Nanobody variants against TusB

The target is the sulfurtransferase complex subunit TusB from Actinomycetota.

Target sequence: MATVCLSALPSGDTMRRNRLLNLTRSLASKDNVSLVLYGDGVYNLINGSQAAAEMAEAPVTIYAIAEDIELRGLAGKIVSQAQQVDYGKVVDLVMEADHTITGL

Starting nanobody, numbered sequentially along the chain: EVQLVESGGGLVQPGGSLRLSCTTSTSSYDSLYTGWYRQAPGKQRELVASIFYGDVKKYADSMKGRFTISRDNARNTVFLEMNNLTTEDTAVYYCNAILENAAFRVPLYWGQGTQVTVSS

Computed backbone of the complex, before any changes:
């Protein structure tokens, strides 16, 4: 089964990030899990940050929205573990997934 | 229960315009994603336009420049403005949505569709 998790969590909110990562680990034991960071969520993927190190350890495929990266001036600053994609890819992921989880 | 309701379809002459509406039955959830799709008889359903978090908009290449997607949060409504319509735009138009702050396992919600017919 495939699950897509969508999150715009602030990079400074360590408690929300810990909860998100614990959820993804739990889901990944049974499902193929994709994590899509959008909006301000892309700040969690800045190369060299603690948040990015924690995200890179998650057993999931990580996507980051290229439009949100560009709007925030983060071109070239995102860890390579995150696949930079457009919103069309997100629509594809949601349409193909068995479950979609938001509000993370 | 959440329902999506499409409206604004109808009969229009070539070159004309229509505005479709996709309204969520509840104000309790904001839309993370709303997509407009269409299906003509004998064809596969195809994406027309979508609007995502932060008002990021995408259009199918063939619709670019003629169709505009927009959102009115006060009305819990996403609009599709269709201009310069041709007979090739005749189809049933559907909206779907993903809502924020939904339960742990949230389905993709679909509307019932609204017919658009372009003919002289």
């Amino acid at each position: 089964m495939a699950t897509v998790c969508l999150s715009a969590l602030p990079s400074g909110d360590t408690m929300r990030r810990n909860r998100l990562l614990n959820l993804t680990r739990s889901l990944a034991s049974k499902d193929n899990v994709s994590l899509v960071l959008y909006g301000d969520g892309v700040y969690n993927l800045i190369n060299g940050s603690q948040a990015a190190a924690e995200m890179a350890e998650a057993p999931v495929t990580i996507y980051a929205i290229a439009e949100d990266i560009e709007l925030r001036g983060l071109a070239g600053k995102i860890v390579s573990q995150a696949q930079q994609v457009d919103y069309g890819k997100v629509v594809d992921l949601v349409m193909e997934a068995d479950h979609t989880i938001t509000g993370l | 229960e959440v329902q999506l309701v499409e409206s604004g379809g109808g009969l229009v002459q070539p070159g004309g315009s229509l505005r479709l509406s996709c309204t969520t039955s509840t104000s309790s959830y904001d839309s993370l994603y709303t997509g407009w799709y269409r299906q003509a008889p004998g064809k596969q359903r195809e994406l027309v336009a979508s609007i995502f978090y932060g008002d990021v908009k995408k259009y199918a290449d063939s619709m670019k420049g003629r169709f505009t997607i927009s959102r009115d949060n006060a009305r819990n409504t996403v609009f599709l403005e269709m201009n310069n319509l041709t007979t090739e735009d005749t189809a049933v138009y559907y909206c779907n949505a993903i809502l924020e702050n939904a339960a742990f396992r949230v389905p993709l919600y679909w509307g019932q569709g609204t017919q658009v017919t372009v003919s002289s």

Every structure and outcome here is a computed prediction, with no laboratory measurement behind it.

The first variant carries Tyr33Pro in CDR1, where the tyrosine packs against target Val91. It is a poorer predicted binder than the starting nanobody, which remains the parent sequence. No reliable pose emerges, possibly because proline restricts the backbone and removes its amide hydrogen.

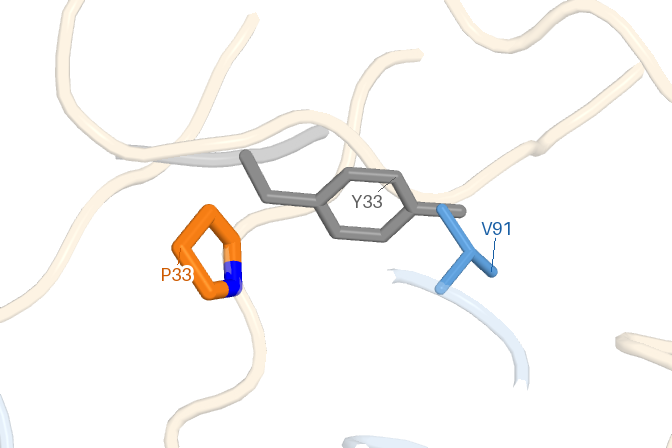
Tyr33Pro beside target Val91, with the old side chain gray, the new one orange and target residues blue. Only one of the repeated predictions is pictured each time, with dashes for its possible hydrogen bonds; the description keeps to bonds found in a majority of the models.

Leu32Ile in CDR1 comes with Phe52Trp and Tyr53Phe in CDR2. Leu32 touches target Leu6, Tyr38 and Thr102, Phe52 touches target Tyr87 and Val90, and Tyr53 touches target Tyr38 and Gly39. This variant is a much better predicted binder and becomes the parent sequence. Trp52 keeps the old contacts, adds target Tyr38 and Ile65, and hydrogen-bonds to target Asp68. Ile32 lets go of target Leu6, while Phe53 keeps both partners. The larger indole plausibly fills the site better, though no swap is tested alone.

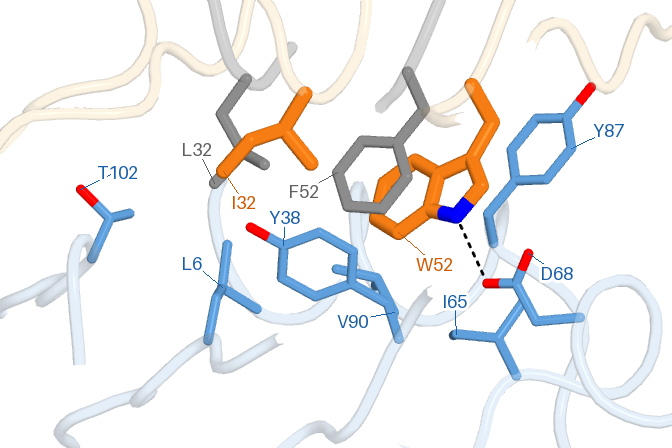
Phe52Trp and Leu32Ile among target Leu6, Tyr38, Ile65, Asp68, Tyr87, Val90 and Thr102.

In CDR3, Leu99Trp, Arg105Gly and Val106Phe replace residues that hydrogen-bond to target Thr102, His99 and Thr100, respectively, with Leu99 and Val106 using their backbones. Together they are predicted to be strongly deleterious. Trp99 keeps its bond, but Gly105 and Phe106 only graze target Thr100, and binder Trp52 loses target Tyr38 and Ile65. The loop's pairing with the target strand probably suffers.

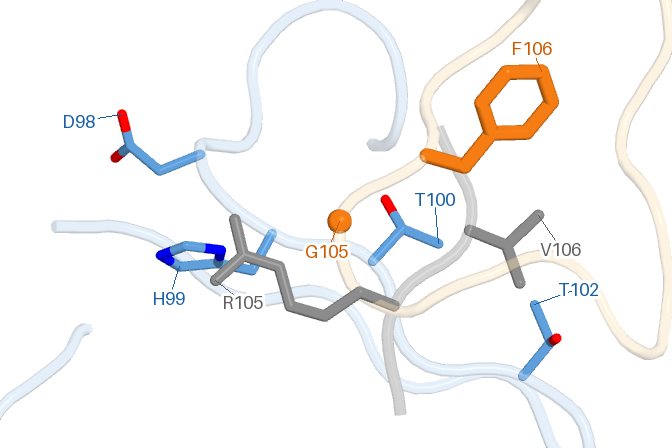
Arg105Gly and Val106Phe near target His99, Thr100 and Thr102.

Gly54Asp adds a side chain at a CDR2 position with no consistent target contact. The result is a poorer predicted binder. The new carboxylate lies near target Asp68, so charge repulsion is a likely cause, and binder Trp52 loses target Ile65.

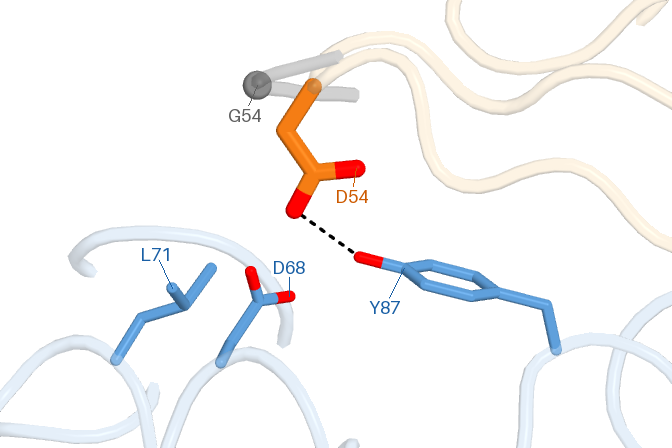
Gly54Asp with target Asp68, Leu71 and Tyr87.

Leu99His changes the CDR3 residue whose backbone bonds to target Thr102. The swap is predicted to be deleterious. His99 barely reaches that threonine, and binder Trp52 parts from target Tyr38 and Ile65. The effect may be indirect, through the shape of the loop.

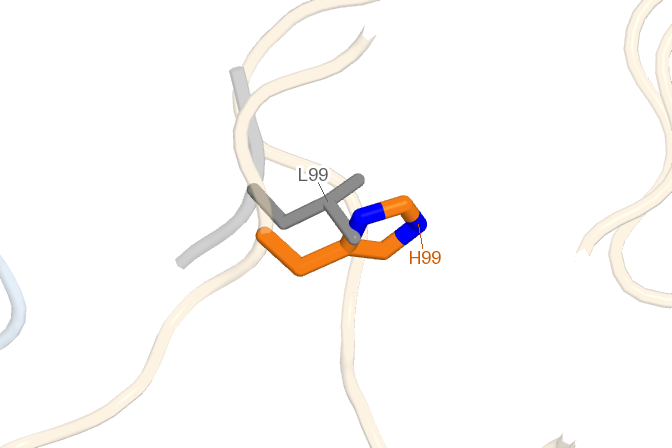
Leu99His, with no target residue near enough to draw.

The next variant combines Phe53Gln, Glu100Val and Asn101Gln. Phe53 rests on target Tyr38 and Gly39, Glu100 hydrogen-bonds to that tyrosine, and the Asn101 backbone bonds to target Thr102. It is a poorer predicted binder. Gln101 preserves the backbone bond, but Gln53 retains only target Tyr38, and valine cannot supply the glutamate's bond. Binder Trp52 also loses target Tyr38 and Ile65, suggesting a looser fit around the tyrosine.

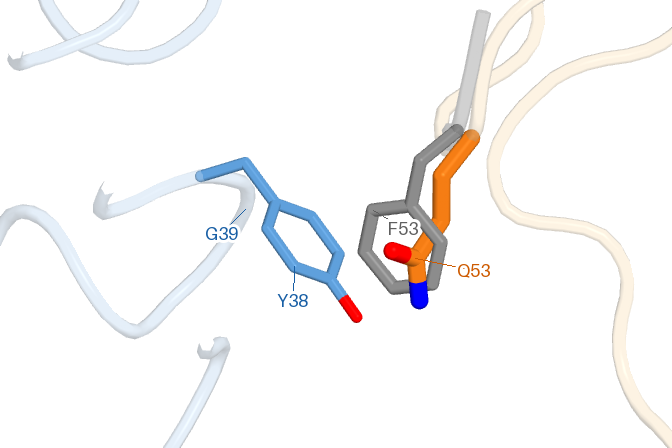
Phe53Gln beside target Tyr38 and Gly39.

Lys58Ser shortens a CDR2 residue that, in the parent sequence, lies against target Tyr87 and forms a backbone hydrogen bond with it. The prediction is that this is deleterious. Ser58 makes no lasting contact, presumably because it lacks lysine's reach, and binder Trp52 again loses target Tyr38 and Ile65.

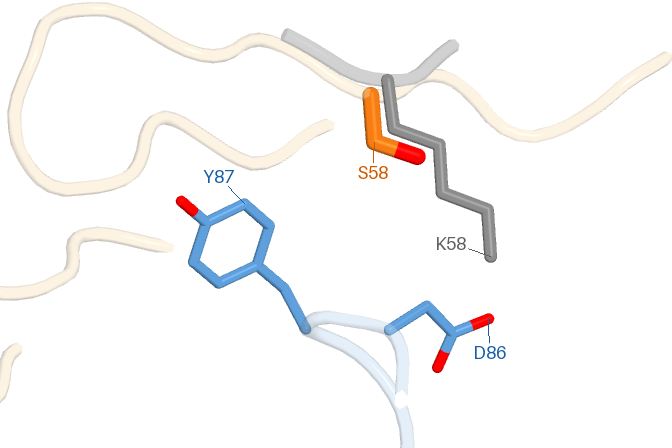
Lys58Ser near target Asp86 and Tyr87.

Tyr33Lys, Glu100Trp and Asn101Asp arrive together. Tyr33 now contacts target Tyr87 and Val91, while Glu100 and Asn101 bond to target Tyr38 and Thr102, respectively. The variant is a far poorer predicted binder and cannot be placed with confidence. A charge beside hydrophobic surface or a bulky ring at a polar contact could each contribute.

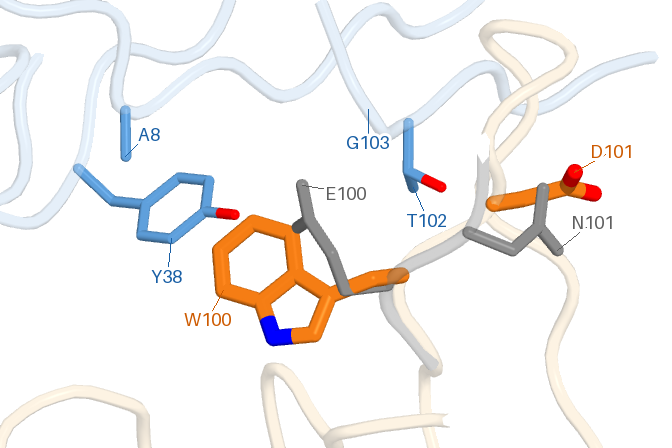
Glu100Trp and Asn101Asp laid onto the parent's pose, near target Tyr38, Thr102 and Gly103.

Leu99Phe puts an aromatic ring on the residue that bonds through its backbone to target Thr102. This is predicted to be deleterious. The bond survives and binder Trp110 gains target Met95, so the contacts do not explain the result.

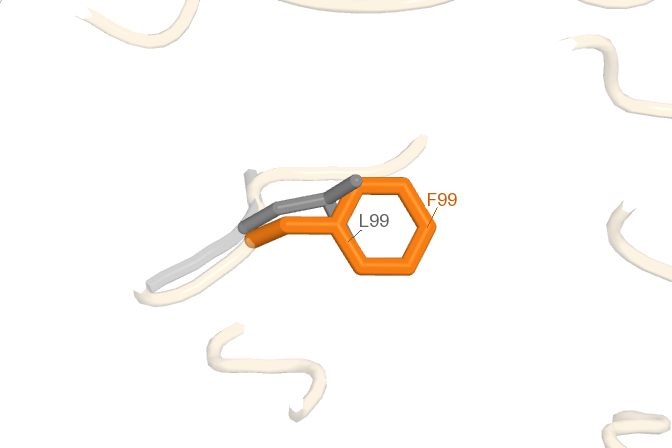
Leu99Phe, with no target residue within drawing distance.

Phe104Val trims a CDR3 side chain that sits against target Ile101. A poorer predicted binder results. Val104 only brushes target Thr100, and binder Trp52 loses target Ile65. Valine is probably too short to cover the hydrophobic surface the ring reaches.

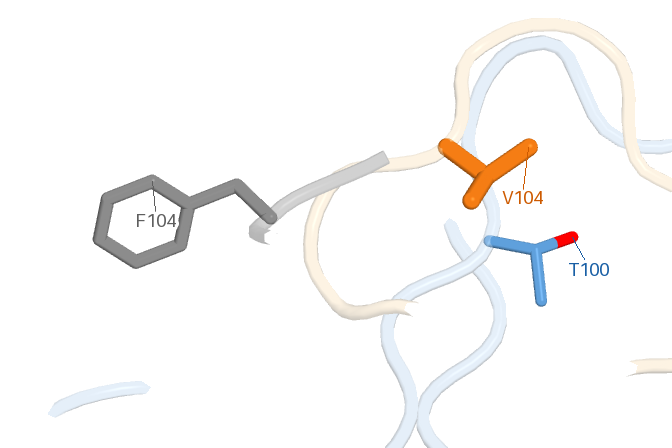
Phe104Val near target Thr100, with the old binder laid onto the new pose.

Glu100Arg, Asn101Ile and Phe104Gln alter the CDR3 residues that engage target Tyr38, Thr102 and Ile101, respectively. The combination is predicted to be highly deleterious, and no dependable pose is found. Reversing a charge while making a hydrophobic contact polar may disrupt the loop, but the effects cannot be separated.

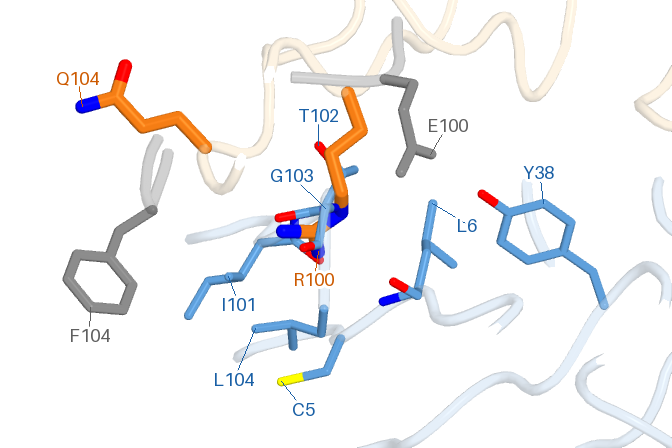
Glu100Arg and Phe104Gln laid onto the parent's pose, near target Tyr38, Ile101 and Thr102.

Three consecutive CDR3 residues change in Ile98Met, Leu99Pro and Glu100Asp. Ile98 packs against target Val94, and the other two bond to target Thr102 and Tyr38, respectively. This is a much poorer predicted binder. Met98 holds its contact, but both hydrogen bonds disappear, as do binder Trp52's contacts with target Tyr38 and Ile65. Proline's missing amide hydrogen and aspartate's shorter reach are plausible causes.

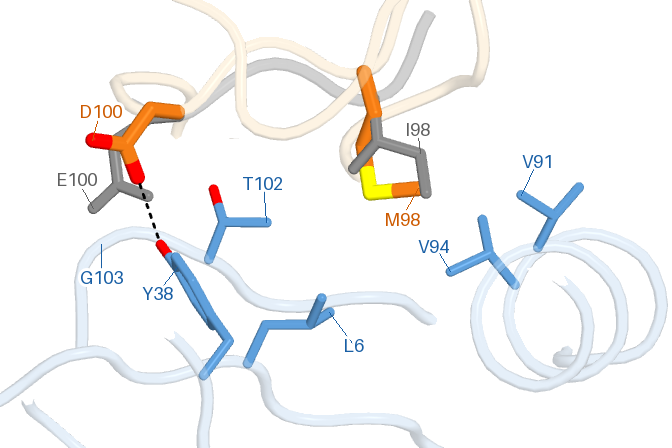
Ile98Met and Glu100Asp with target Tyr38, Val94 and Thr102.

Another variant joins Ile32Phe, Ser50Gly and Asn101Gln. Ile32 touches target Tyr38 and Thr102, Ser50 in CDR2 hydrogen-bonds to target Tyr87, and the Asn101 backbone bonds to target Thr102. The set is predicted to be strongly deleterious. Phe32 trades target Thr102 for Leu6, Gly50 loses its contact, and Gln101 keeps its bond. Binder Trp52 shifts from target Tyr38 and Ile65 toward Val91, perhaps reflecting the added bulk or the missing serine hydroxyl.

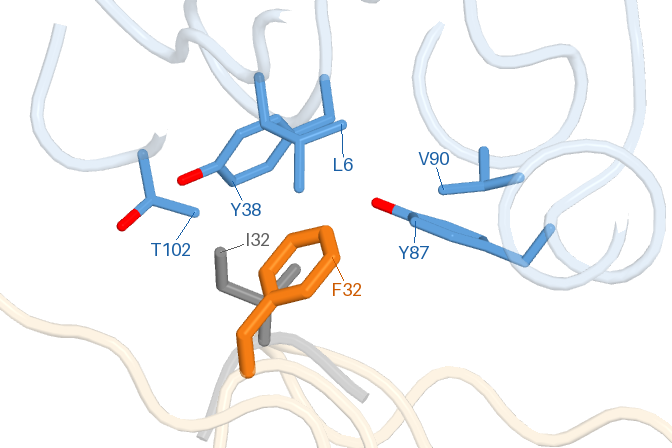
Ile32Phe among target Leu6, Tyr38, Tyr87 and Thr102.

Tyr33Phe, Leu99Ile and Val106Phe affect the packing against target Tyr87 and Val91 and the residues backbone-bonded to target Thr102 and Thr100. The variant is a far poorer predicted binder, with no trustworthy pose. Val106Phe appears in an earlier large loss too, so a ring may crowd the strand pairing, though it is never tested alone.

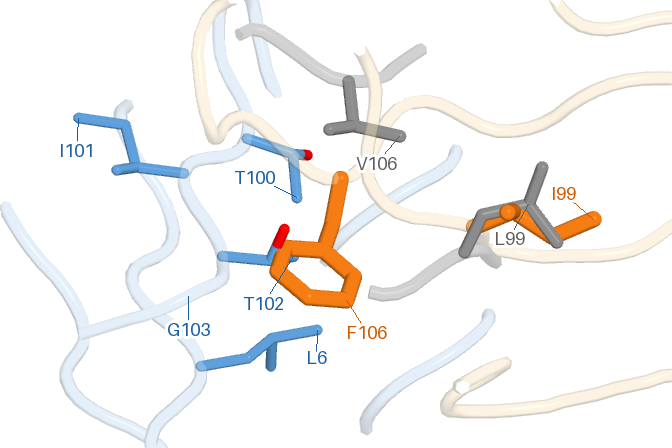
Val106Phe and Leu99Ile laid onto the parent's pose, near target Leu6, Thr100, Ile101 and Thr102.

Ile32Leu restores the original residue, alongside Ile98Val and Asn101Arg. Ile32 contacts target Tyr38 and Thr102, Ile98 contacts target Val94, and Asn101 bonds to target Thr102. These swaps give a poorer predicted binder. Arg101 keeps its bond, and CDR3 gains backbone bonds to target Thr102 and Gly103. However, Leu32 trades target Thr102 for Leu6, Val98 makes only glancing contacts, and binder Trp52 loses target Tyr38 and Ile65. The extra bonds apparently do not offset the lost packing.

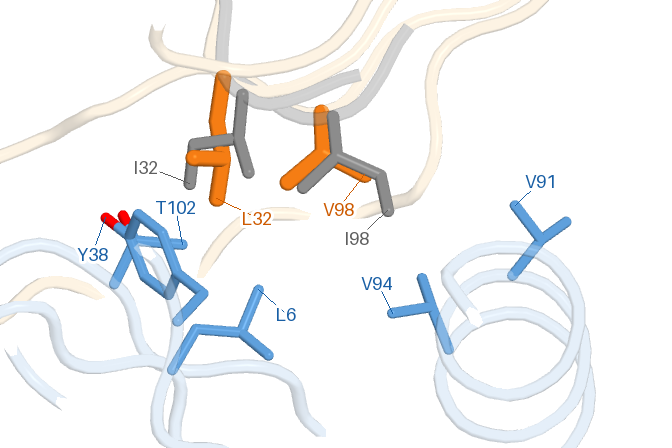
Ile32Leu and Ile98Val with target Leu6, Tyr38, Val94 and Thr102.

Trp52Lys replaces the ring that contacts target Tyr38, Ile65, Tyr87 and Val90 and bonds to target Asp68. It is predicted to be severely deleterious. No convincing pose remains. Despite the acidic residues nearby, a flexible, charged chain probably cannot replace a broad ring on this largely hydrophobic patch.

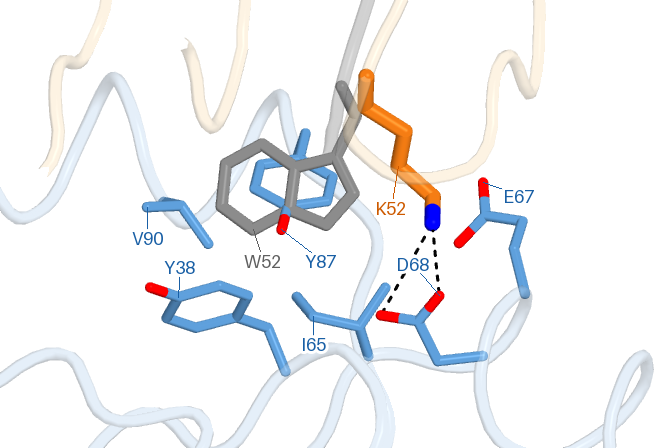
Trp52Lys among target Tyr38, Ile65, Glu67, Asp68, Tyr87 and Val90.

Tyr33Ala reduces the CDR1 side chain lying on target Tyr87 and Val91 to a methyl group. The variant is a much better predicted binder and becomes the parent sequence. Ala33 still touches target Tyr87, which now also packs with binder Leu47 and Ile98 and hydrogen-bonds to binder Asn96. Binder Lys58 gains target Glu67, while binder Phe53 loses its contacts and Ile98 leaves target Val94. Removing the ring seems to let the target's tyrosine settle into the nanobody, with alanine sparing the backbone the constraints of proline.

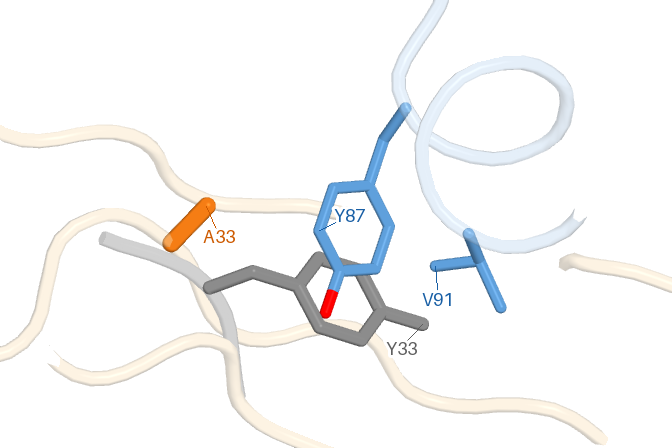
Tyr33Ala beside target Tyr87 and Val91.

Ile98Leu moves the branch point of a CDR3 side chain now resting on target Tyr87. The swap is predicted to be beneficial and is kept. Leu98 reaches both target Tyr87 and Val94, probably because it branches farther from the backbone. Binder Glu100 and Phe104 form hydrogen bonds to target Thr102, while binder Ile32 and Asn101 release it and Phe104 leaves target Ile101.

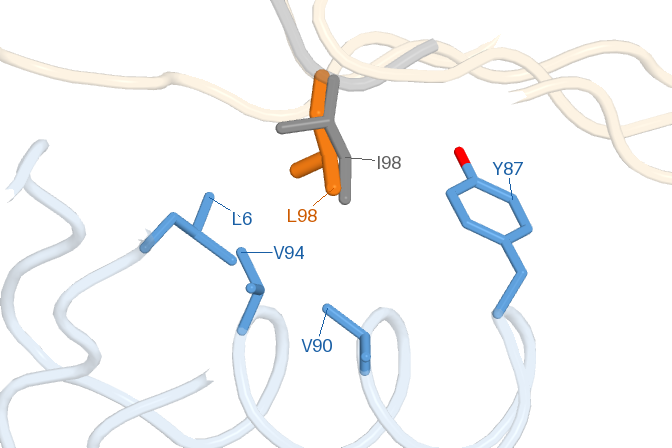
Ile98Leu with target Leu6, Tyr87, Val90 and Val94.

This variant is the best overall and a far better predicted binder than the start, with a confidently modelled interface. It carries Leu32Ile, Tyr33Ala, Phe52Trp, Tyr53Phe and Ile98Leu.

Final sequence: EVQLVESGGGLVQPGGSLRLSCTTSTSSYDSIATGWYRQAPGKQRELVASIWFGDVKKYADSMKGRFTISRDNARNTVFLEMNNLTTEDTAVYYCNALLENAAFRVPLYWGQGTQVTVSS

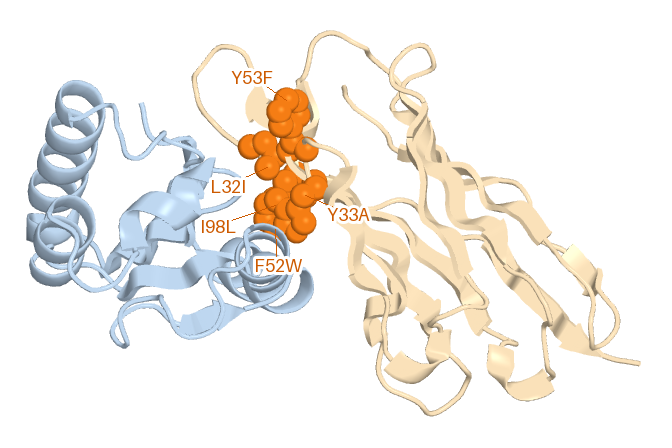
The final complex, with the target pale blue, the binder pale orange and side chains that differ from the start as orange spheres.

The predictions favor a binder that surrounds target Tyr87. That means a small alanine at binder position 33, tryptophan at 52 spanning target Tyr38, Ile65, Tyr87 and Val90, and leucine at 98 bridging to target Val94. Binder Leu47, Ser50 and Asn96 complete the site, with Asn96 supplying a hydrogen bond. Nearby, binder Ile32 covers target Tyr38, and Val56 and the long Lys58 lie against target Glu67.

They also favor a CDR3 that pairs with the target's strand, through backbone bonds from binder Phe104 to target Thr102 and from binder Val106 to target Thr100. Binder Glu100 adds a bond to target Thr102, and the hydrophobic Leu108 and Trp110 cover the target helix around Met95.

In these models, the swaps to avoid are proline at binder position 33, lysine at 52, an acid at 54 near target Asp68, short side chains at 58 or 104, and histidine or phenylalanine in place of Leu99. Every variant with several simultaneous CDR3 swaps is a poorer predicted binder, so that loop seems best changed one residue at a time.